# Mutating a minibinder against a ClbS/DfsB family protein

The target is a bacterial ClbS/DfsB family four-helix bundle protein.

Target sequence: MTPKNKDELISEIKKHFTTLRKDLEIFPAQLANRKQLEGQIKDTKASVNNLISYLIGRGDLVLKWERNFETPEELQLPEIGFKWNELGNLAQKFYKDYDHLDFSTLKALLRENNISIIKMLENHTNKELYEKARYTKRTFGRLVQLNTSSPYKNIRSRIRKYLKNTDTKK

Starting minibinder: MKILTIEELKKKIKKYIKELKAKGYDTDDDDGYEILLHIYYIDDDNKVHSVNGWDGIEILKFILEELDS

Modelled complex:
Amino acid sequence: MTPKNKDELISEIKKHFTTLRKDLEIFPAQLANRKQLEGQIKDTKASVNNLISYLIGRGDLVLKWERNFETPEELQLPEIGFKWNELGNLAQKFYKDYDHLDFSTLKALLRENNISIIKMLENHTNKELYEKARYTKRTFGRLVQLNTSSPYKNIRSRIRKYLKNTDTKK
Amino acid sequence: MKILTIEELKKKIKKYIKELKAKGYDTDDDDGYEILLHIYYIDDDNKVHSVNGWDGIEILKFILEELDS
């Protein structure tokens, strides 16, 4: 469901994070750093750890944009040096930013990232989130959804497909 | 490697949006249908750019907006 207001947004983020977290808790840790999933750049491979790093990075952008909520003209979206047509390159940056962390640490950091985002949203009014465009032609609430609940759902789907197709009984 | 003009790129992105919608994906129901982009294009200053990543309809629309500005 595409959220249309603050309450729906928070509910959607919590829902998709909860399902993702459940899947990550049962995911075999020994597979987490194997680069066997289709990457964000054609003909590259990514690990589950890379995908978690990507989600943390997407959440970090939301928190960065919010820290400049009163000075949106000082931001370049999605990030300095990256255009929206370069999300595959941005994903590679996020993979590298967190490639020193293990599976357990990445899961904990993702959970902290999610908690910080929800806490941030609770401190904003519905008007601030949905009643005017911010940073682009989109509302801030829409931008948050595109970088949290939507990628949570998408990455969960990729992880489930990988686990279903992987012979872990070898 | 084929390098597209900006106009060819816009046409291709609009086609991808149509294809995602035909699969039952909708901008109001962000169901996680994404397409892997691997495209190069040349701008009016003869600079070559890359379009890359897994993108759904909303990100594809952001790209179109940037190309129009």
């Amino acid at each position: 469901m595409t959220p249309k207001n603050k309450d729906e947004l928070i509910s959607e983020i919590k829902k998709h994070f909860t399902t993702l977290r459940k899947d990550l808790e049962i995911f075999p840790a020994q597979l987490a750093n194997r680069k066997q999933l289709e990457g964000q750049i054609k003909d590259t491979k990514a690990s589950v750890n890379n995908l978690i790093s990507y989600l943390i990075g997407r959440g970090d952008l939301v928190l960065k944009w919010e820290r400049n909520f009163e000075t949106p003209e000082e931001l370049q979206l999605p990030e300095i040096g990256f255009k929206w047509n370069e999300l595959g390159n941005l994903a590679q940056k996020f993979y590298k930013d967190y490639d020193h962390l293990d599976f357990s640490t990445l899961k904990a950091l993702l959970r902290e990232n999610n908690i910080s985002i929800i806490k941030m949203l609770e401190n904003h009014t519905n008007k601030e989130l949905y009643e005017k465009a911010r940073y682009t032609k989109r509302t801030f609430g829409r931008l948050v959804q595109l970088n949290t609940s939507s990628p949570y759902k998408n990455i969960r789907s990729r992880i489930r497909k990988y686990l279903k197709n992987t012979d872990t009984k070898k | 490697m084929k390098i597209l003009t900006i106009e060819e790129l816009k046409k291709k992105i609009k086609k991808y949006i149509k294809e995602l919608k035909a699969k039952g994906y909708d901008t109001d129901d962000d169901d996680g249908y994404e397409i892997l982009l691997h495209i190069y294009y040349i701008d009016d200053d003869n600079k070559v750019h890359s379009v890359n990543g897994w993108d759904g309809i909303e990100i594809l629309k952001f790209i179109l907006e940037e190309l129009d500005s």

Every complex described here is a computed model, and every outcome is a prediction from such models rather than a measurement.

## D55F

The binder loop mutation D55F ranks about level with the starting design and is not kept. Aspartate only grazes target L87, whereas phenylalanine lies against target N85 and L87. Binder N52 meanwhile loses its packing with target G88, which may offset the gain.

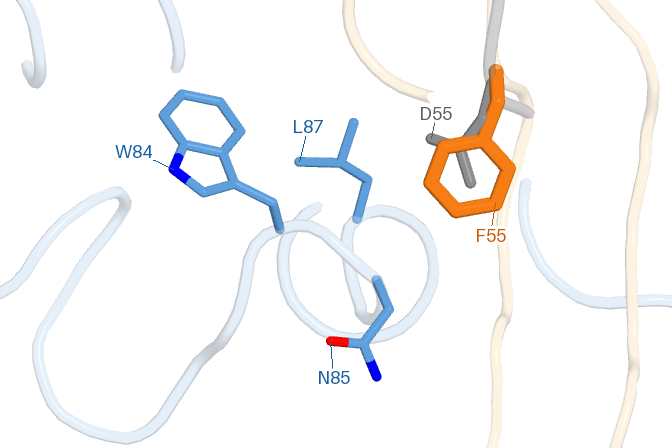
D55F beside target W84, N85 and L87, with the old side chain gray, the new one orange and target residues blue. Here and below, any dashes link polar atoms that lie close in one sampled model; a bond that most other predictions lack is treated as absent in the text.

## N52P

With N52P, in the binder's second strand, predicted affinity decreases sharply. N52 forms backbone-to-backbone hydrogen bonds with target N85, L87 and G88. The variant cannot be placed reliably on the target, probably because proline lacks an amide hydrogen and restricts the backbone shape needed for this pairing.

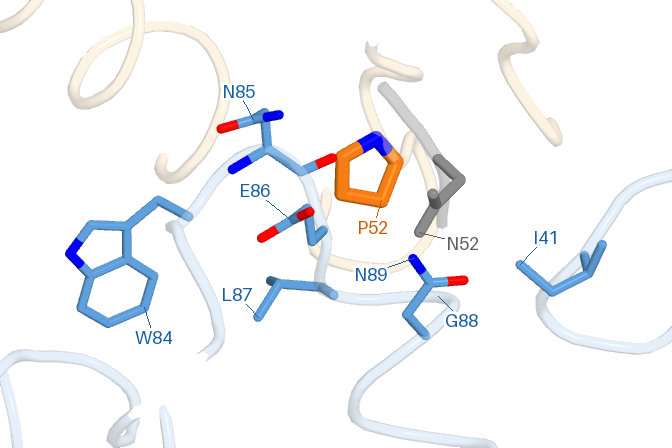
N52P laid onto the earlier pose, near target I41 and W84 through N89.

## T27N

T27N leaves predicted affinity essentially unchanged, so the starting design stays. This binder loop position gives up a marginal contact with target T2. Elsewhere, binder W54 gains packing with target I155 but loses a backbone hydrogen bond to target Q40.

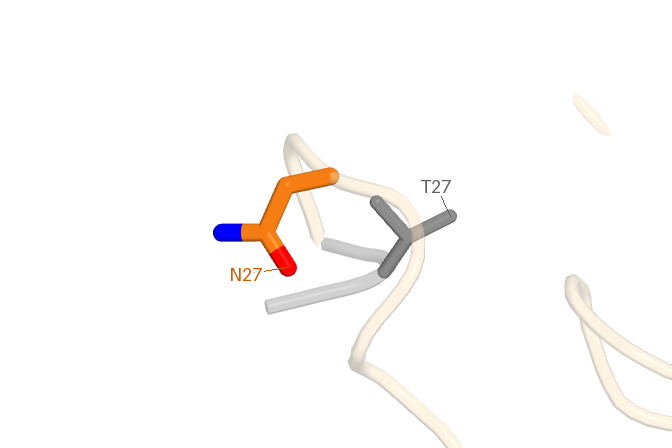
T27N, with no target residue close enough to draw.

## Y41G and I63M

Together, Y41G and I63M rank far worse than the starting design. Binder Y41, in the first strand, lightly touches target N85, while binder I63, in the second helix, rests on target W84 and N85. The variant has no dependable pose. Glycine may destabilize the strand, but this pair does not separate the two effects.

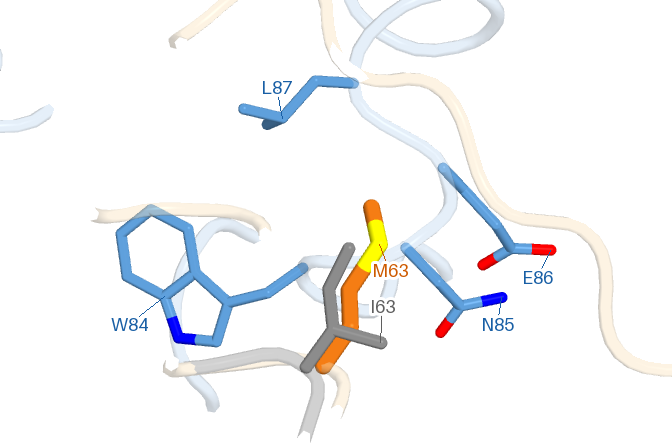
I63M laid onto the earlier pose, near target W84 through L87.

## H38E and S50D

The strand mutations H38E and S50D underperform heavily in silico. Binder E38 keeps histidine's packing with target K42 and adds a salt bridge, while binder D50 preserves the backbone hydrogen bond to target N85. These contacts do not explain the drop, and they show that a new salt bridge guarantees nothing.

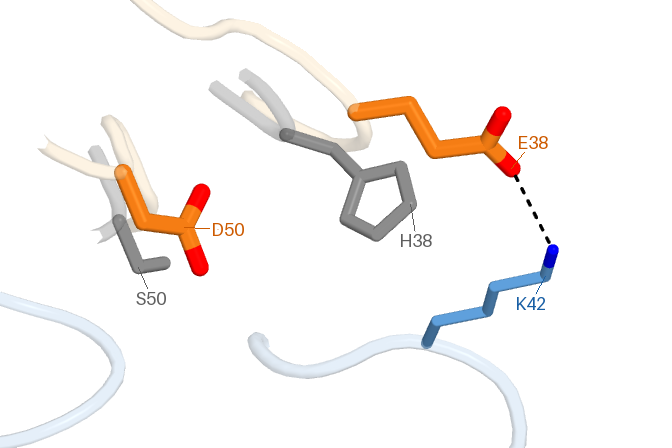
S50D and H38E, shown with target K42.

## H38S and N52P

Combining H38S with N52P ranks far worse than the starting design. The original strand residues contact target K42 and the segment around target G88, respectively, and the variant yields no trustworthy pose. Proline alone already has this effect, so serine's contribution is unknown.

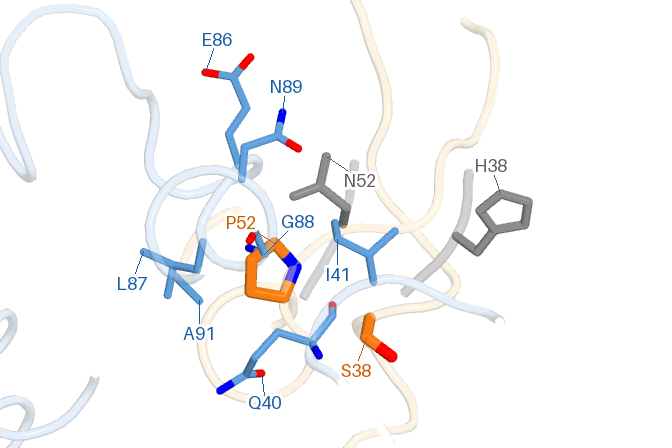
N52P and H38S laid onto the earlier pose, near target Q40, I41 and E86 through N89.

## D29T and E65D

With D29T and E65D, predicted affinity decreases steeply. Binder loop position 29 stays at the fringe, near target T2. In the second helix, D65 loses glutamate's salt bridge to target R138, plausibly because it is shorter. Binder E34 also lets go of target N154, and neither mutation can be blamed alone.

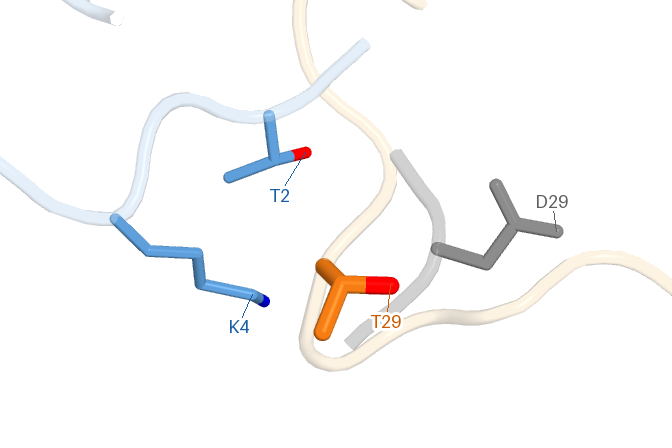
D29T near target T2 and K4, with the old binder laid onto the new pose.

## T27N and D55F

Paired, T27N and D55F outperform the starting design in silico, giving a new best design so far. As before, binder N27 makes no lasting contact, and binder F55 covers target N85 and L87. Binder W54 changes how it hydrogen-bonds to target Q40. Each mutation is neutral alone, and the contacts leave their joint benefit unexplained.

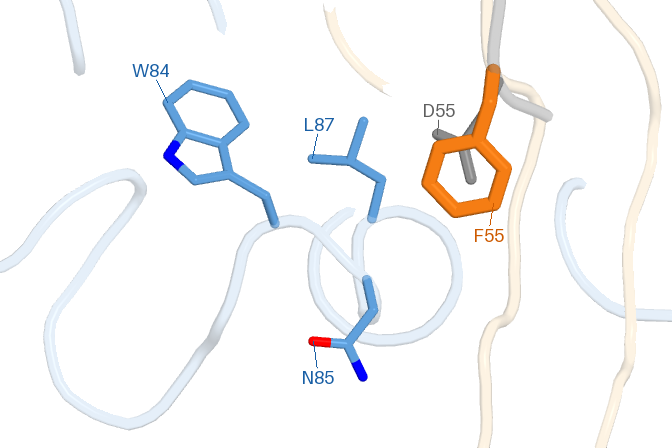
D55F with target W84, N85 and L87.

## D31E and L36F

Adding D31E and L36F ranks worse than the best design so far. Binder loop position 31 makes only glancing contacts either way. In the first strand, L36 leans on target E38, whereas F36 meets target Q40, I41 and K42. Binder W54 loses its hydrogen bond to target Q40, possibly through crowding by the new ring.

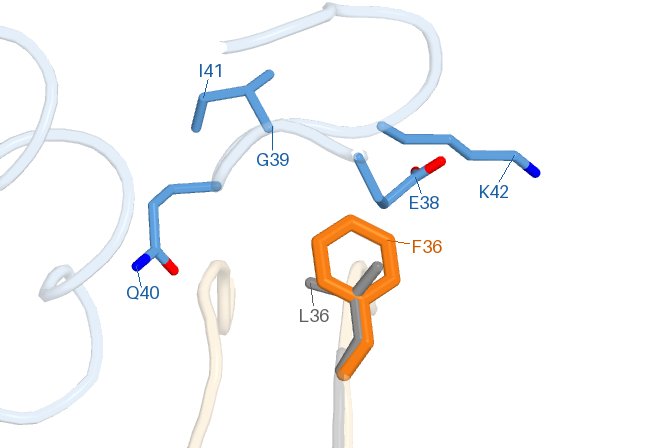
L36F alongside target E38 through K42.

## E65T

E65T, in the binder's second helix, underperforms in silico. Neutral threonine cannot keep the salt bridge to target R138 and merely brushes target K137. Binder W54 also loses hydrogen bonds to target G39 and Q40. Taken with the variant containing E65D, this suggests that the position needs both negative charge and reach.

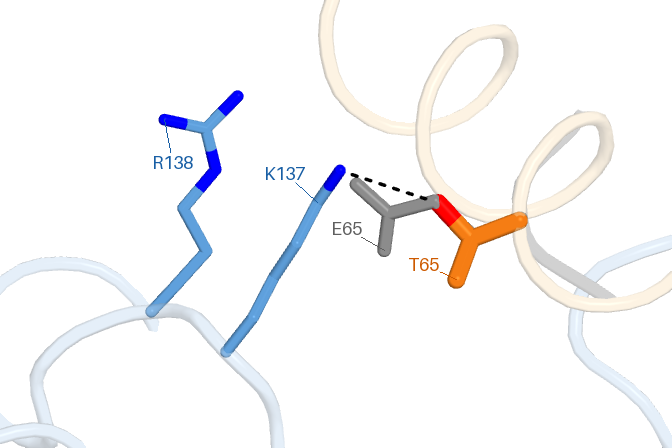
E65T near target K137 and R138.

## I35P

With I35P, predicted affinity increases, and the mutation is carried forward. Isoleucine in this binder loop has no stable target contact, and proline only skims target R158. However, the backbone of binder E34 now hydrogen-bonds to that arginine, binder D28 bonds to the backbone of target T2, and binder L36 meets target Q40. Proline may hold the loop in a shape that positions its neighbors.

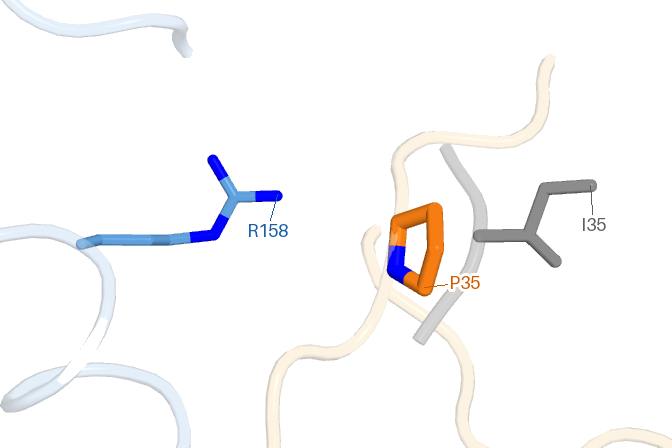
I35P next to target R158.

## S50T and I63H

The variant carrying S50T and I63H ranks worse than the best design so far. On the binder's second strand, T50 retains the backbone hydrogen bond to target N85. On its second helix, H63 still touches target N85 but loses target W84, perhaps because a polar ring suits that surface less well. Binder V51 and D28 also lose contacts, so the cause is uncertain.

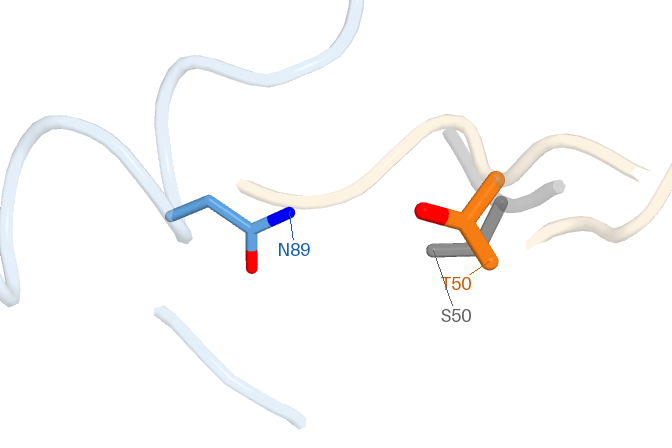
S50T near target N89.

## N52K

Predicted affinity decreases with N52K. This binder strand position still pairs with the backbone of target N85 and G88, but loses its hydrogen bonds to target L87 and N89. A long, charged side chain may fit poorly where the two backbones approach so closely.

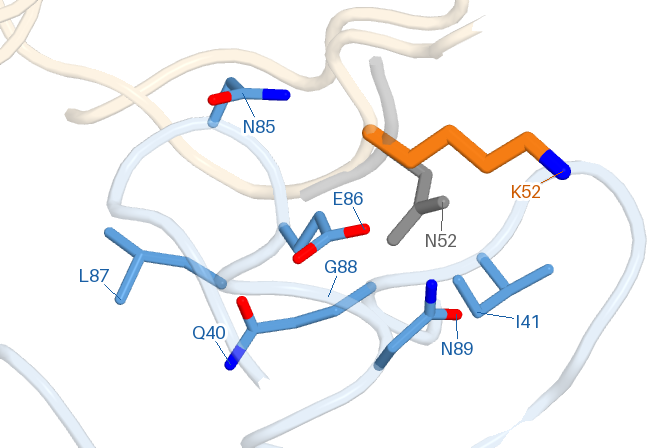
N52K among target Q40, I41 and N85 through N89.

## Y33R and E66R

Y33R and E66R together underperform in silico. Binder loop residue Y33 lies against target R158 and hydrogen-bonds to it, whereas R33 puts positive charge near target K161. In the second helix, R66 keeps little of glutamate's contact with target W84. Repulsion and lost packing could both contribute.

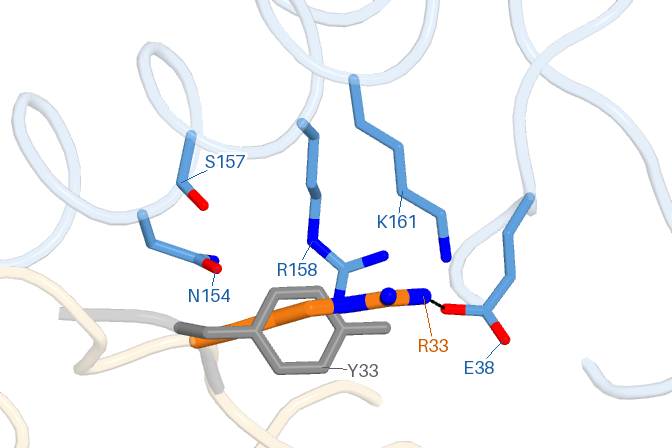
Y33R with target E38, N154, S157, R158 and K161.

## N52S and F62M

The combination of N52S and F62M ranks better and becomes the best design so far. Binder S52 preserves the strand's backbone pairing with target N85, L87 and G88, though asparagine's other contacts disappear. In the second helix, M62 stays against target W84 and R138 but gives up target L143 and L146. A compact serine or a flexible methionine might ease the fit, but neither is tested alone, and the lost contacts do not explain the gain.

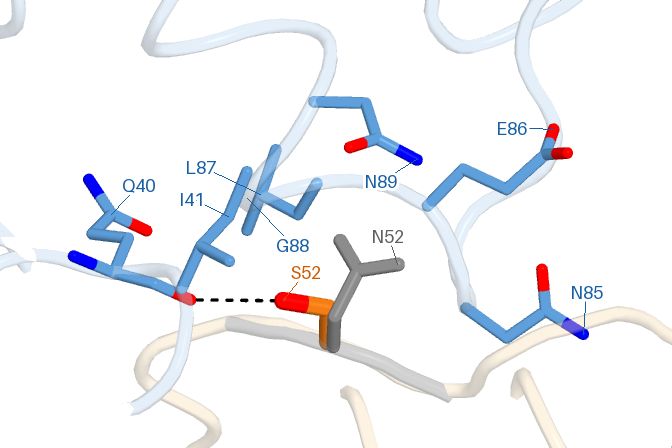
N52S among target Q40, I41 and N85 through N89.

## I63M

I63M makes no clear difference to predicted affinity and is not adopted. This binder helix position keeps target N85 and loses target W84, while binder E34 gains a hydrogen bond to target N154. Losing the tryptophan contact here therefore need not be costly.

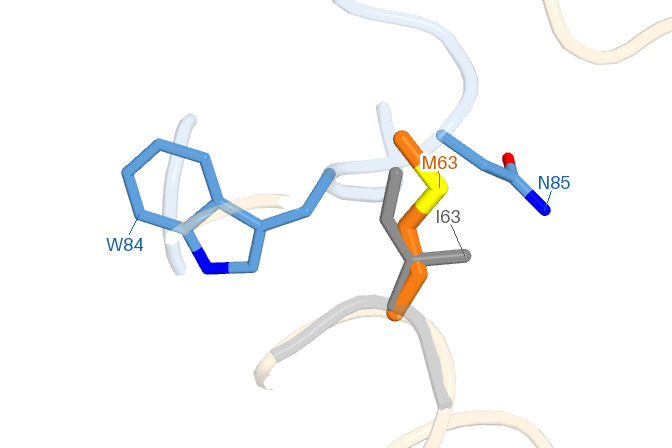
I63M beside target W84 and N85.

## F55Y

F55Y ranks on a par with the best design so far, so phenylalanine stays in this binder loop. Tyrosine keeps the same packing and adds hydrogen bonds to the backbone of target W84, N85 and L87. Binder S52 loses its own bond to target L87, so the changes may cancel.

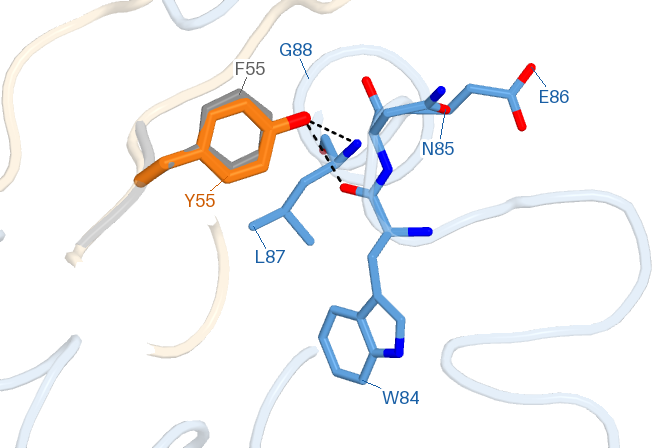
F55Y near target W84 through G88.

## The final design

The best design overall carries T27N, I35P, N52S, D55F and F62M, and it ranks far better than the start.

Final sequence: MKILTIEELKKKIKKYIKELKAKGYDNDDDDGYEPLLHIYYIDDDNKVHSVSGWFGIEILKMILEELDS

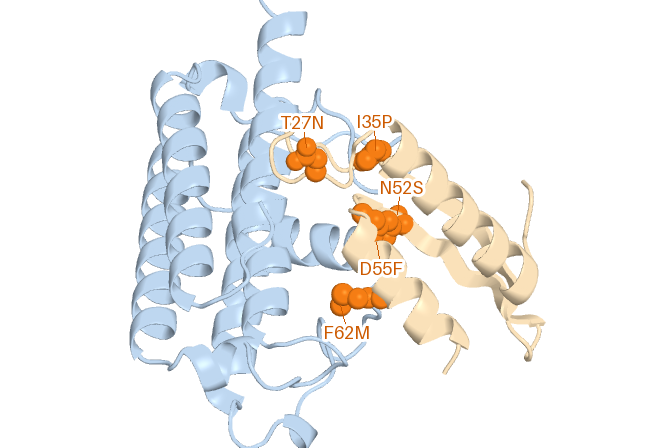
The final complex, with the target pale blue, the binder pale orange and side chains that differ from the start as orange spheres.

## What this target wants from a binder

The predictions favor a strand that pairs with the backbone of target loops: binder position 52 with target N85, L87 and G88, and binder G53 with target Q40. Small polar serine or asparagine suits position 52.

Aromatic and hydrophobic side chains surround this pairing. Binder W54, never mutated here, nestles among target G39, Q40, L51, Y54, I155 and R158. Phenylalanine or tyrosine at binder position 55 covers target N85 and L87, although phenylalanine's benefit appears only alongside T27N. Binder I59, M62, I63 and E66 gather around target W84.

The target's arginines are met by acidic or hydrogen-bonding partners. Binder E58 forms salt bridges with target R138 and R142, and binder E65 with target R138. Binder Y33 and the E34 backbone engage target R158, with proline favored nearby at binder position 35.

The predictions argue against proline or lysine at binder position 52 and threonine at 65. More tentatively, because the evidence comes from paired mutations, they also disfavor glycine at 41, aspartate at 65, acids at both 38 and 50, and arginines at both 33 and 66.